# A nanobody against a Sporosarcina phage neck terminator protein

The site on this phage neck terminator protein from Sporosarcina mixes awkward chemistry. Leucine, isoleucine and proline side chains lie among lysines and aspartates, spread over helices and loops. A binder has to cover the nonpolar parts without stranding the charges beside them. All structures and binding effects here are computed, with a model judging each interface, and none is measured.

Target sequence: MIEQIRKQILKDTGILVIPANTTAKKPDMPYATINATSPWIDDRGHADTLIYTDETGTHMKRNEAYQMVFSINVYAADEATTIQIARTLRSWFVMVGESFLEEMNVVVVNRGNIENRTTFILDSYEHKHGFDVRMRATDGQVITKMPIIPDDAVTNPDGSVTFPDGSILNPDGSIEKPDGTIIDPVGYDWIEKVIIEYKGVE

Starting nanobody (VHH): QVQLQESGGGLVQAGGSLRLSCAASGNIDSILAMGWYRQAPGKEREFVAAIASSGSTLYADSVKGRFTISRDNAKNTVYLQMNSLKPEDTAVYYCASDGGDYWGQGTQVTVSS

Computed backbone of the complex, before any changes:
Amino acid sequence: MIEQIRKQILKDTGILVIPANTTAKKPDMPYATINATSPWIDDRGHADTLIYTDETGTHMKRNEAYQMVFSINVYAADEATTIQIARTLRSWFVMVGESFLEEMNVVVVNRGNIENRTTFILDSYEHKHGFDVRMRATDGQVITKMPIIPDDAVTNPDGSVTFPDGSILNPDGSIEKPDGTIIDPVGYDWIEKVIIEYKGVE
Amino acid sequence: QVQLQESGGGLVQAGGSLRLSCAASGNIDSILAMGWYRQAPGKEREFVAAIASSGSTLYADSVKGRFTISRDNAKNTVYLQMNSLKPEDTAVYYCASDGGDYWGQGTQVTVSS
Repeated sequence: MIEQIRKQILKDTGILVIPANTTAKKPDMPYATINATSPWIDDRGHADTLIYTDETGTHMKRNEAYQMVFSINVYAADEATTIQIARTLRSWFVMVGESFLEEMNVVVVNRGNIENRTTFILDSYEHKHGFDVRMRATDGQVITKMPIIPDDAVTNPDGSVTFPDGSILNPDGSIEKPDGTIIDPVGYDWIEKVIIEYKGVE
Repeated sequence: QVQLQESGGGLVQAGGSLRLSCAASGNIDSILAMGWYRQAPGKEREFVAAIASSGSTLYADSVKGRFTISRDNAKNTVYLQMNSLKPEDTAVYYCASDGGDYWGQGTQVTVSS
């Protein structure tokens, strides 16, 4: 997420954004840093679970929302430039960058005020202004349970299952209908034996 | 790799104008922004202007209103139009990509009083 955001900001604004807390050589000013101060915040039960049944089986779609807070800090040779860049970056999250973030399933919840975070290092000031941005993201997964198998279904020697209506459940999880339609397995990536649990068999 | 080639530097009287050019070559598809920095004798290198691949521009306060950065995408060349030049603008001007990933060799600009 940070890599994609910082590169898009550079492309949209010309402002270099680097990850904070790197051991790499600091770039010449101006630049900004980005880091996650709160990388995962529970969105208080805003997980949506949809259970639905179709010809391929019973599906569970679970979208877990979470929030995160990023800290953005701007470094420039003078205060006016530092503030101007901070305003540009703050606006990017809700204007120019909004559609880019939406493509990543990310929305801005709120933006903090731009604060003077200037530090004195040795004999010089390091002009620094920054803000926090709170965002919401979704970590969506679709888990497809195995098709409901009727009690009168027939297990074939190749491991396929023939249903009373003539449909065939193949060992790869695909369903072949009597009319020749093939329904591919959806969301079976890590759940192969859900039938035992779904039917209550232990 | 990216190579950056500056041109257009020289000697000019105060109040005059110059246009610097920076031609980019090599693996240029990865460049997201180009810009200009300058270094006067005895001073640290400072930012002058940048242009993003989107066309957005950024200027240092010291040059805002006097300098204009522009881009010719067909030539992969960035220009810095410098108007109302002052002796304080005397420096070696460097072209840079993406905030300093690649640097040109520099071109001298001297503004006489």

Residues are numbered sequentially along each chain, not by an antibody scheme. Each variant makes one substitution in the working design, meaning the best design so far, and is compared with it.

## Around target Leu10

Binder Asp98, in CDR3, rests against target Leu10 and is changed to Arg. By the model's reckoning, this variant is a weaker binder than the working design. It has no reliable pose, so its contacts are unknown, but a long cation may sit poorly beside a leucine on a lysine-bearing helix.

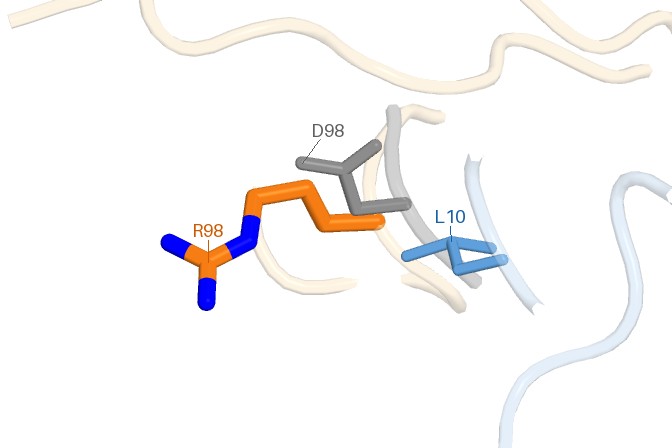
Asp98 to Arg, overlaid on the earlier pose near Leu10, with the old side chain gray, the new one orange and target residues blue. Only one of the repeated predictions is pictured each time, with dashes for its possible hydrogen bonds; the description keeps to bonds found in a majority of the models.

In CDR1, binder Leu32 lies against target Lys7, Leu10 and Lys11. With Leu32 to Glu, the predicted interaction suffers. The model cannot place the variant with confidence. Although glutamate could in principle pair with either lysine, nonpolar contact with their carbon chains and Leu10 probably matters more here.

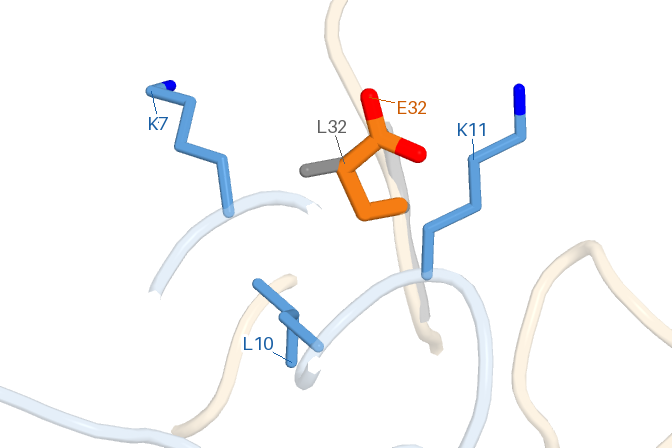
Leu32 to Glu, with target Lys7, Leu10 and Lys11.

Binder Asp98 to Asn swaps the carboxylate next to target Leu10 for a neutral amide. In silico, affinity declines relative to the working design. No dependable pose emerges, and the contacts offer no explanation for so conservative a change.

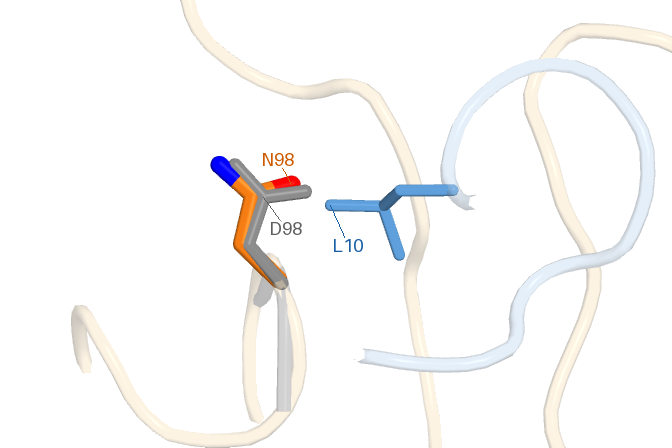
Asp98 to Asn, overlaid on the earlier pose beside target Leu10.

## The stretch from target Leu10 to Thr13

Binder Ser56, in CDR2, hydrogen bonds to the backbone of target Asp12. The Ser56 to Lys variant, set against the working design, is predicted to be a weaker binder. Its placement is uncertain. A flexible, charged side chain may give up the serine's bond without supplying a useful contact in return.

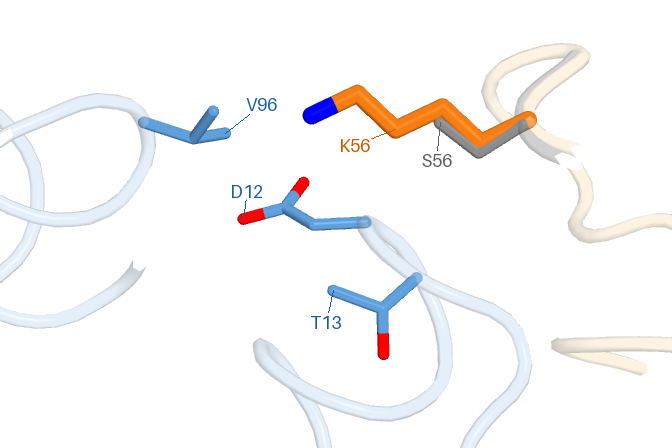
Ser56 to Lys, overlaid on the earlier pose near target Asp12, Thr13 and Val96.

Binder Asp98 to Thr puts a small, branched side chain at the contact with target Leu10. The model rates this variant a weaker binder than the working design. It yields no trustworthy pose, so why the added methyl group fails to help beside a leucine remains unclear.

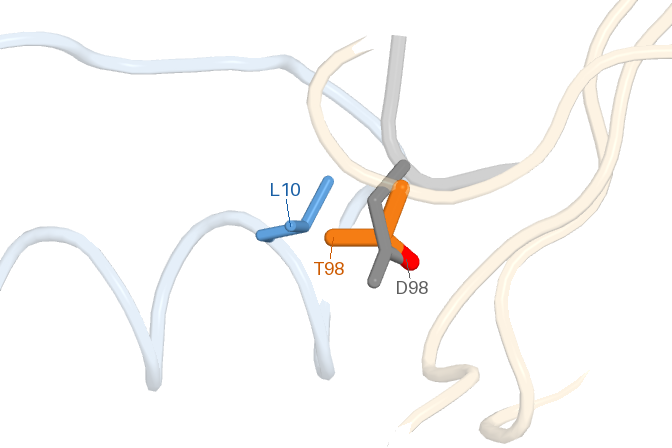
Asp98 to Thr, overlaid on the earlier pose next to target Leu10.

Binder Ser54, in CDR2, hydrogen bonds to the backbones of target Lys11 and Asp12 and also nestles against Asp12. With Ser54 to Tyr, the modelled interaction suffers. The binder's position is left unresolved, and a ring is probably too large for such a close approach to the target's main chain.

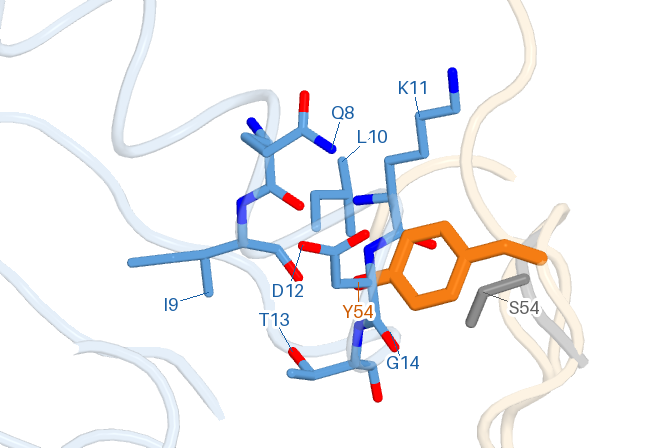
Ser54 to Tyr, overlaid on the earlier pose along target Gln8 to Gly14.

Binder Ser56 to Arg replaces the hydroxyl that bonds to the target's Asp12 backbone with a long, basic side chain. Computed affinity declines relative to the working design. As with lysine, there is no convincing pose, which suggests that a nearby aspartate is not enough to make a cation welcome.

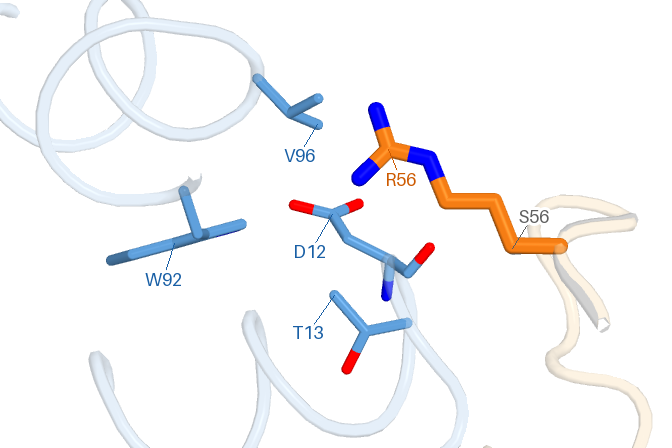
Ser56 to Arg, overlaid on the earlier pose near target Asp12, Thr13, Trp92 and Val96.

Binder Ser56 to Phe exchanges the same hydrogen bond to target Asp12 for an aromatic ring. Set against the working design, this variant is a stronger predicted binder, and it is carried forward. Phe56 lies against target Thr13 and Thr88. Nearby, binder Ser53 gains a backbone-to-backbone hydrogen bond with target Lys11, while Ser54 loses one of its bonds to that residue's backbone. The serine's bond at position 56 thus appears dispensable when its replacement covers the threonines' nonpolar surfaces, a job less suited to lysine or arginine.

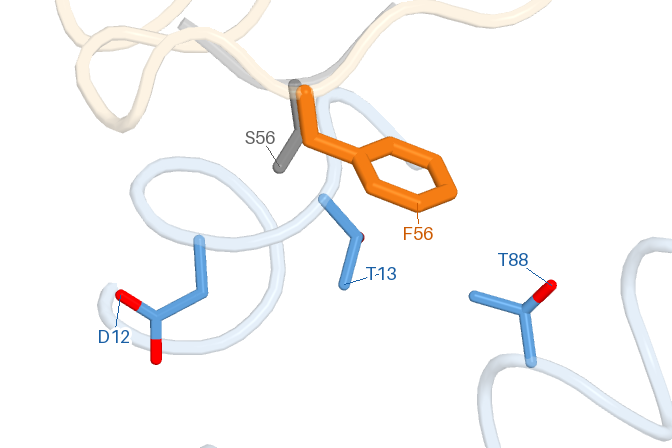
Ser56 to Phe, with target Asp12, Thr13 and Thr88.

## Around target Lys11

Binder Leu32, in contact with target Lys7, Leu10 and Lys11, is changed to Tyr. By the model's reckoning, the variant is a far weaker binder than the working design. It cannot be positioned reliably, and the larger, rigid ring may not fit where leucine does.

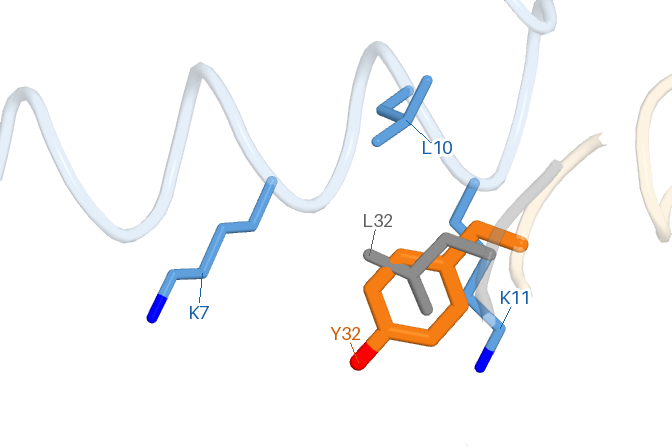
Leu32 to Tyr, with target Lys7, Leu10 and Lys11.

Binder Leu32 to Ile keeps the size and nonpolar character of the side chain touching those three target residues, but moves its branch point. The predicted interaction suffers badly, and the pose is again uncertain. Together with glutamate and tyrosine, this suggests that the position needs leucine's particular shape as well as its hydrophobicity.

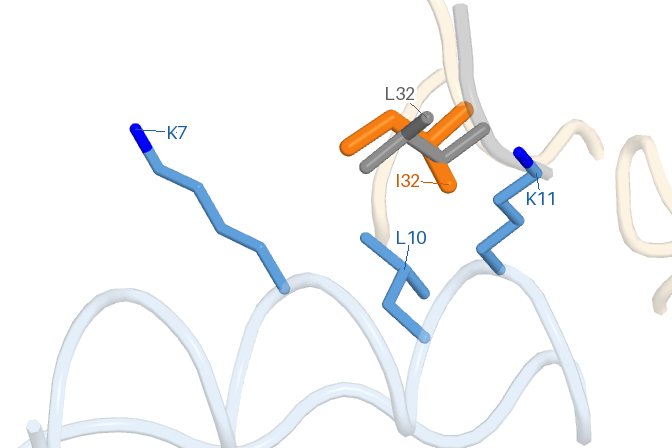
Leu32 to Ile, with target Lys7, Leu10 and Lys11.

Binder Ser53, in CDR2, meets target Lys11 through a backbone hydrogen bond and is changed to Glu. In silico, affinity improves, and this variant becomes the working design. Glu53 lies along Lys11 and forms a salt bridge with it. The likely advantage is that glutamate both reaches the lysine's charged tip and contacts its carbon chain. Unlike the acid tried at position 32, it does so without sacrificing a nonpolar side chain.

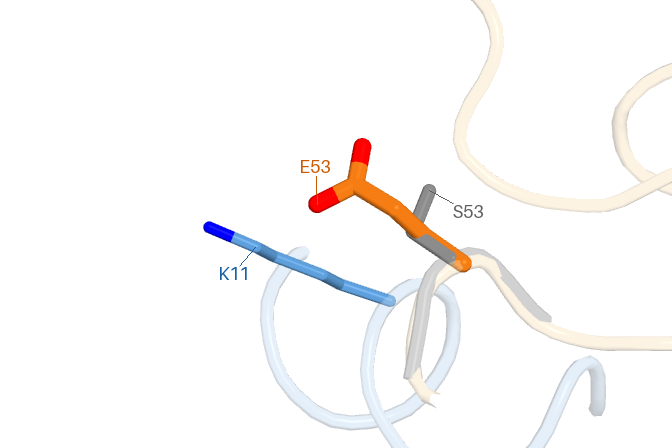
Ser53 to Glu, with target Lys11.

## Near target Thr13 and Ile85

In the working design, binder Leu58 of CDR2 touches target Gln84 and Ile85. The Leu58 to His variant is by comparison a much weaker predicted binder. The model settles on no clear pose. A flat, polar imidazole is plausibly a poor substitute for leucine against isoleucine.

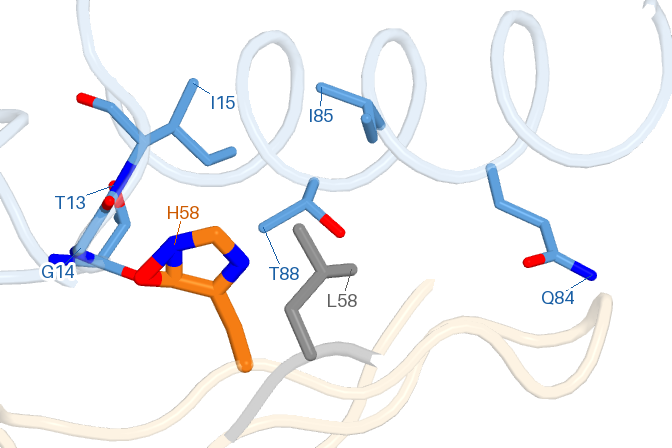
Leu58 to His, with target Thr13, Gly14, Ile15, Gln84, Ile85 and Thr88.

Binder Ala52, also in CDR2, sits against target Thr13 and is changed to Val. The model judges this variant a far weaker binder than the working design. With no secure pose the reason is a guess, but two extra methyl groups may push the loop away from the backbone it bonds to.

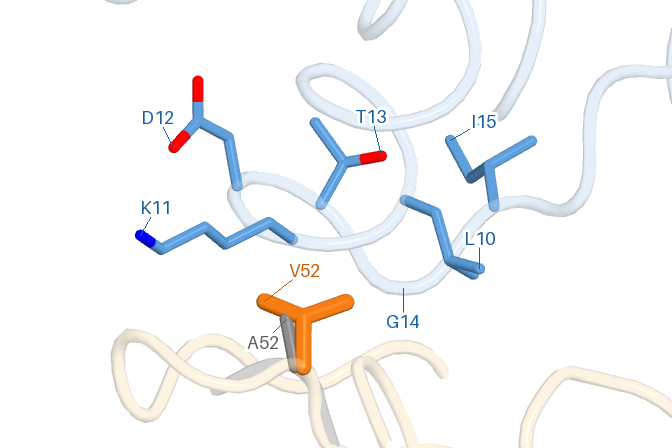
Ala52 to Val, overlaid on the earlier pose along target Leu10 to Ile15.

## CDR3 and the tip of CDR2

Binder Asp98 to Tyr brings a large ring to the contact with target Leu10. The computed interaction suffers severely. Tyr98 touches both Leu10 and target Leu16, but binder framework residue Trp103 loses its contact with target Asp28. The ring may gain its extra contact by shifting the rest of the interface.

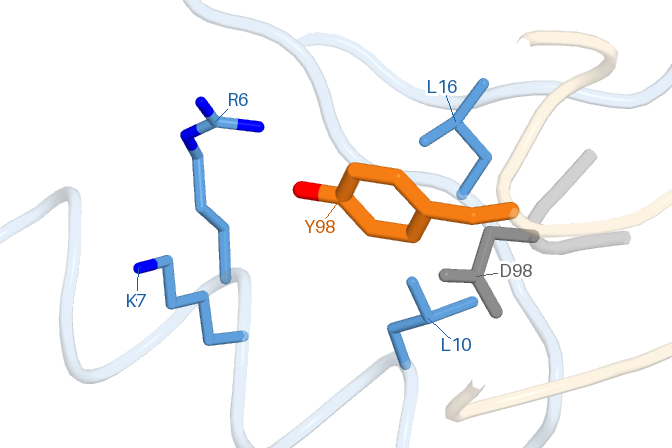
Asp98 to Tyr, with target Arg6, Lys7, Leu10 and Leu16.

Binder Ser54 hydrogen bonds to the backbones of target Lys11 and Asp12 and fits against Asp12. With Ser54 to Thr, affinity in silico falls far below that of the working design. Thr54 keeps the bond to Asp12 but loses both the close fit against it and the backbone bond with Lys11. As the tyrosine variant also suggests, there seems to be no spare room here, even for a methyl group.

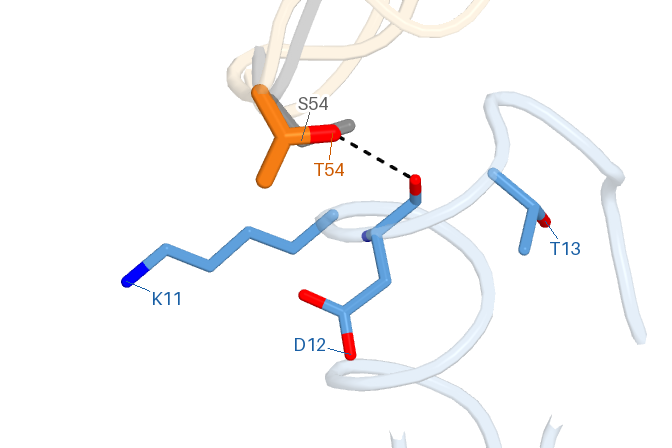
Ser54 to Thr, with target Lys11, Asp12 and Thr13.

Binder Asp98, still against target Leu10, is again changed to Asn, now in the presence of Glu53 and Phe56. Set against the working design, this variant is a stronger predicted binder, and the substitution is kept. Asn98 touches Leu10 just as aspartate did, so the contacts do not explain the gain. A neutral amide may be easier to bury beside leucine, but the same substitution hurts in the starting design, so any benefit appears to depend on the rest of the binder.

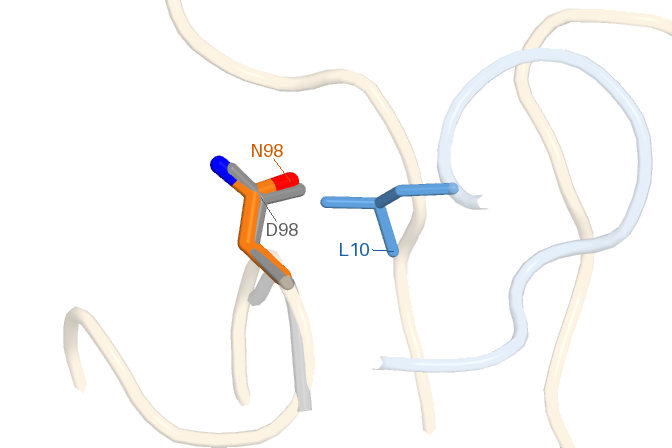
Asp98 to Asn, with target Leu10.

Binder Glu53 engages target Lys11 through a backbone hydrogen bond, side-chain contact and a salt bridge, and is changed to Trp. By the model's reckoning, the variant is a weaker binder than the working design. Trp53 retains the backbone bond and the contact but cannot form the salt bridge. Elsewhere, binder Asp61 is no longer close to the like-charged target Asp78, yet any relief is insufficient. The charge pair therefore seems to be an important part of what glutamate contributes.

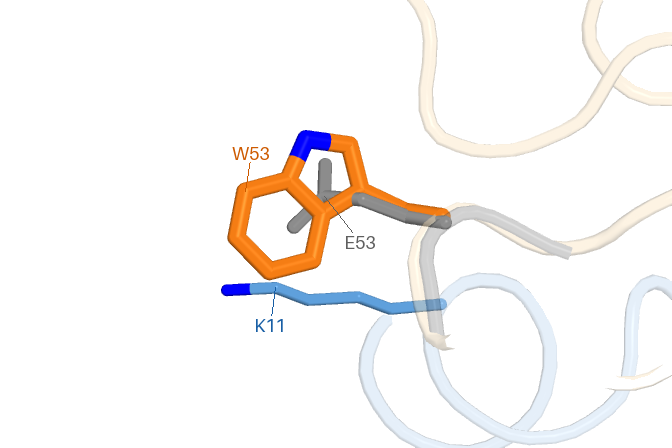
Glu53 to Trp, with target Lys11.

## The whole interface

The best design carries Ser53 to Glu, Ser56 to Phe and Asp98 to Asn. It is predicted to bind far better than the starting nanobody, although the model is only moderately confident of the interface.

Final sequence: QVQLQESGGGLVQAGGSLRLSCAASGNIDSILAMGWYRQAPGKEREFVAAIAESGFTLYADSVKGRFTISRDNAKNTVYLQMNSLKPEDTAVYYCASNGGDYWGQGTQVTVSS

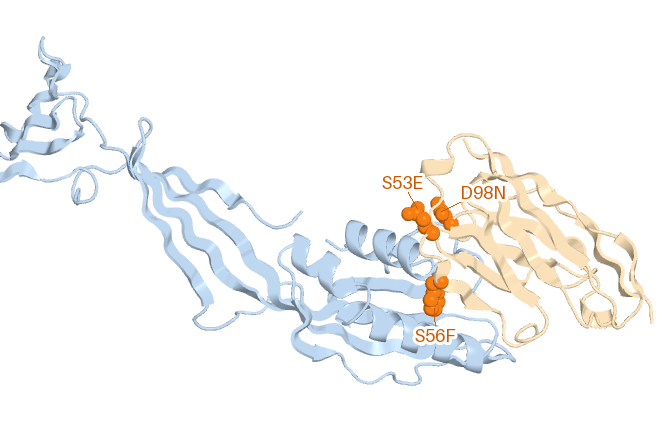
The final complex, with the target pale blue, the binder pale orange and the side chains that differ from the start as orange spheres.

The predictions favor a binder that fits closely around target Leu10 to Thr13. In CDR1, that means leucine at position 32, against target Leu10 and Lys11. In CDR2, it means a small alanine at 52 and serine at 54 close to the target's main chain, glutamate at 53 to pair with target Lys11, phenylalanine at 56 over target Thr13 and Thr88, and leucine at 58 against target Ile85. In CDR3, asparagine at 98 is preferred beside target Leu10, but only in the design that already has Glu53 and Phe56.

The binder's framework completes the modelled interface. Arg45 forms a salt bridge with target Asp28, Tyr37 and Trp103 touch that same residue, and Phe47 covers target Pro30. These positions are untested, as is binder Asp61, which remains near target Asp78.

The predictions disfavor extra bulk at binder positions 52 and 54, long cations at 56 and 98, threonine or tyrosine at 98, histidine at 58, trading the salt bridge at 53 for a ring, and even a close relative of leucine at 32.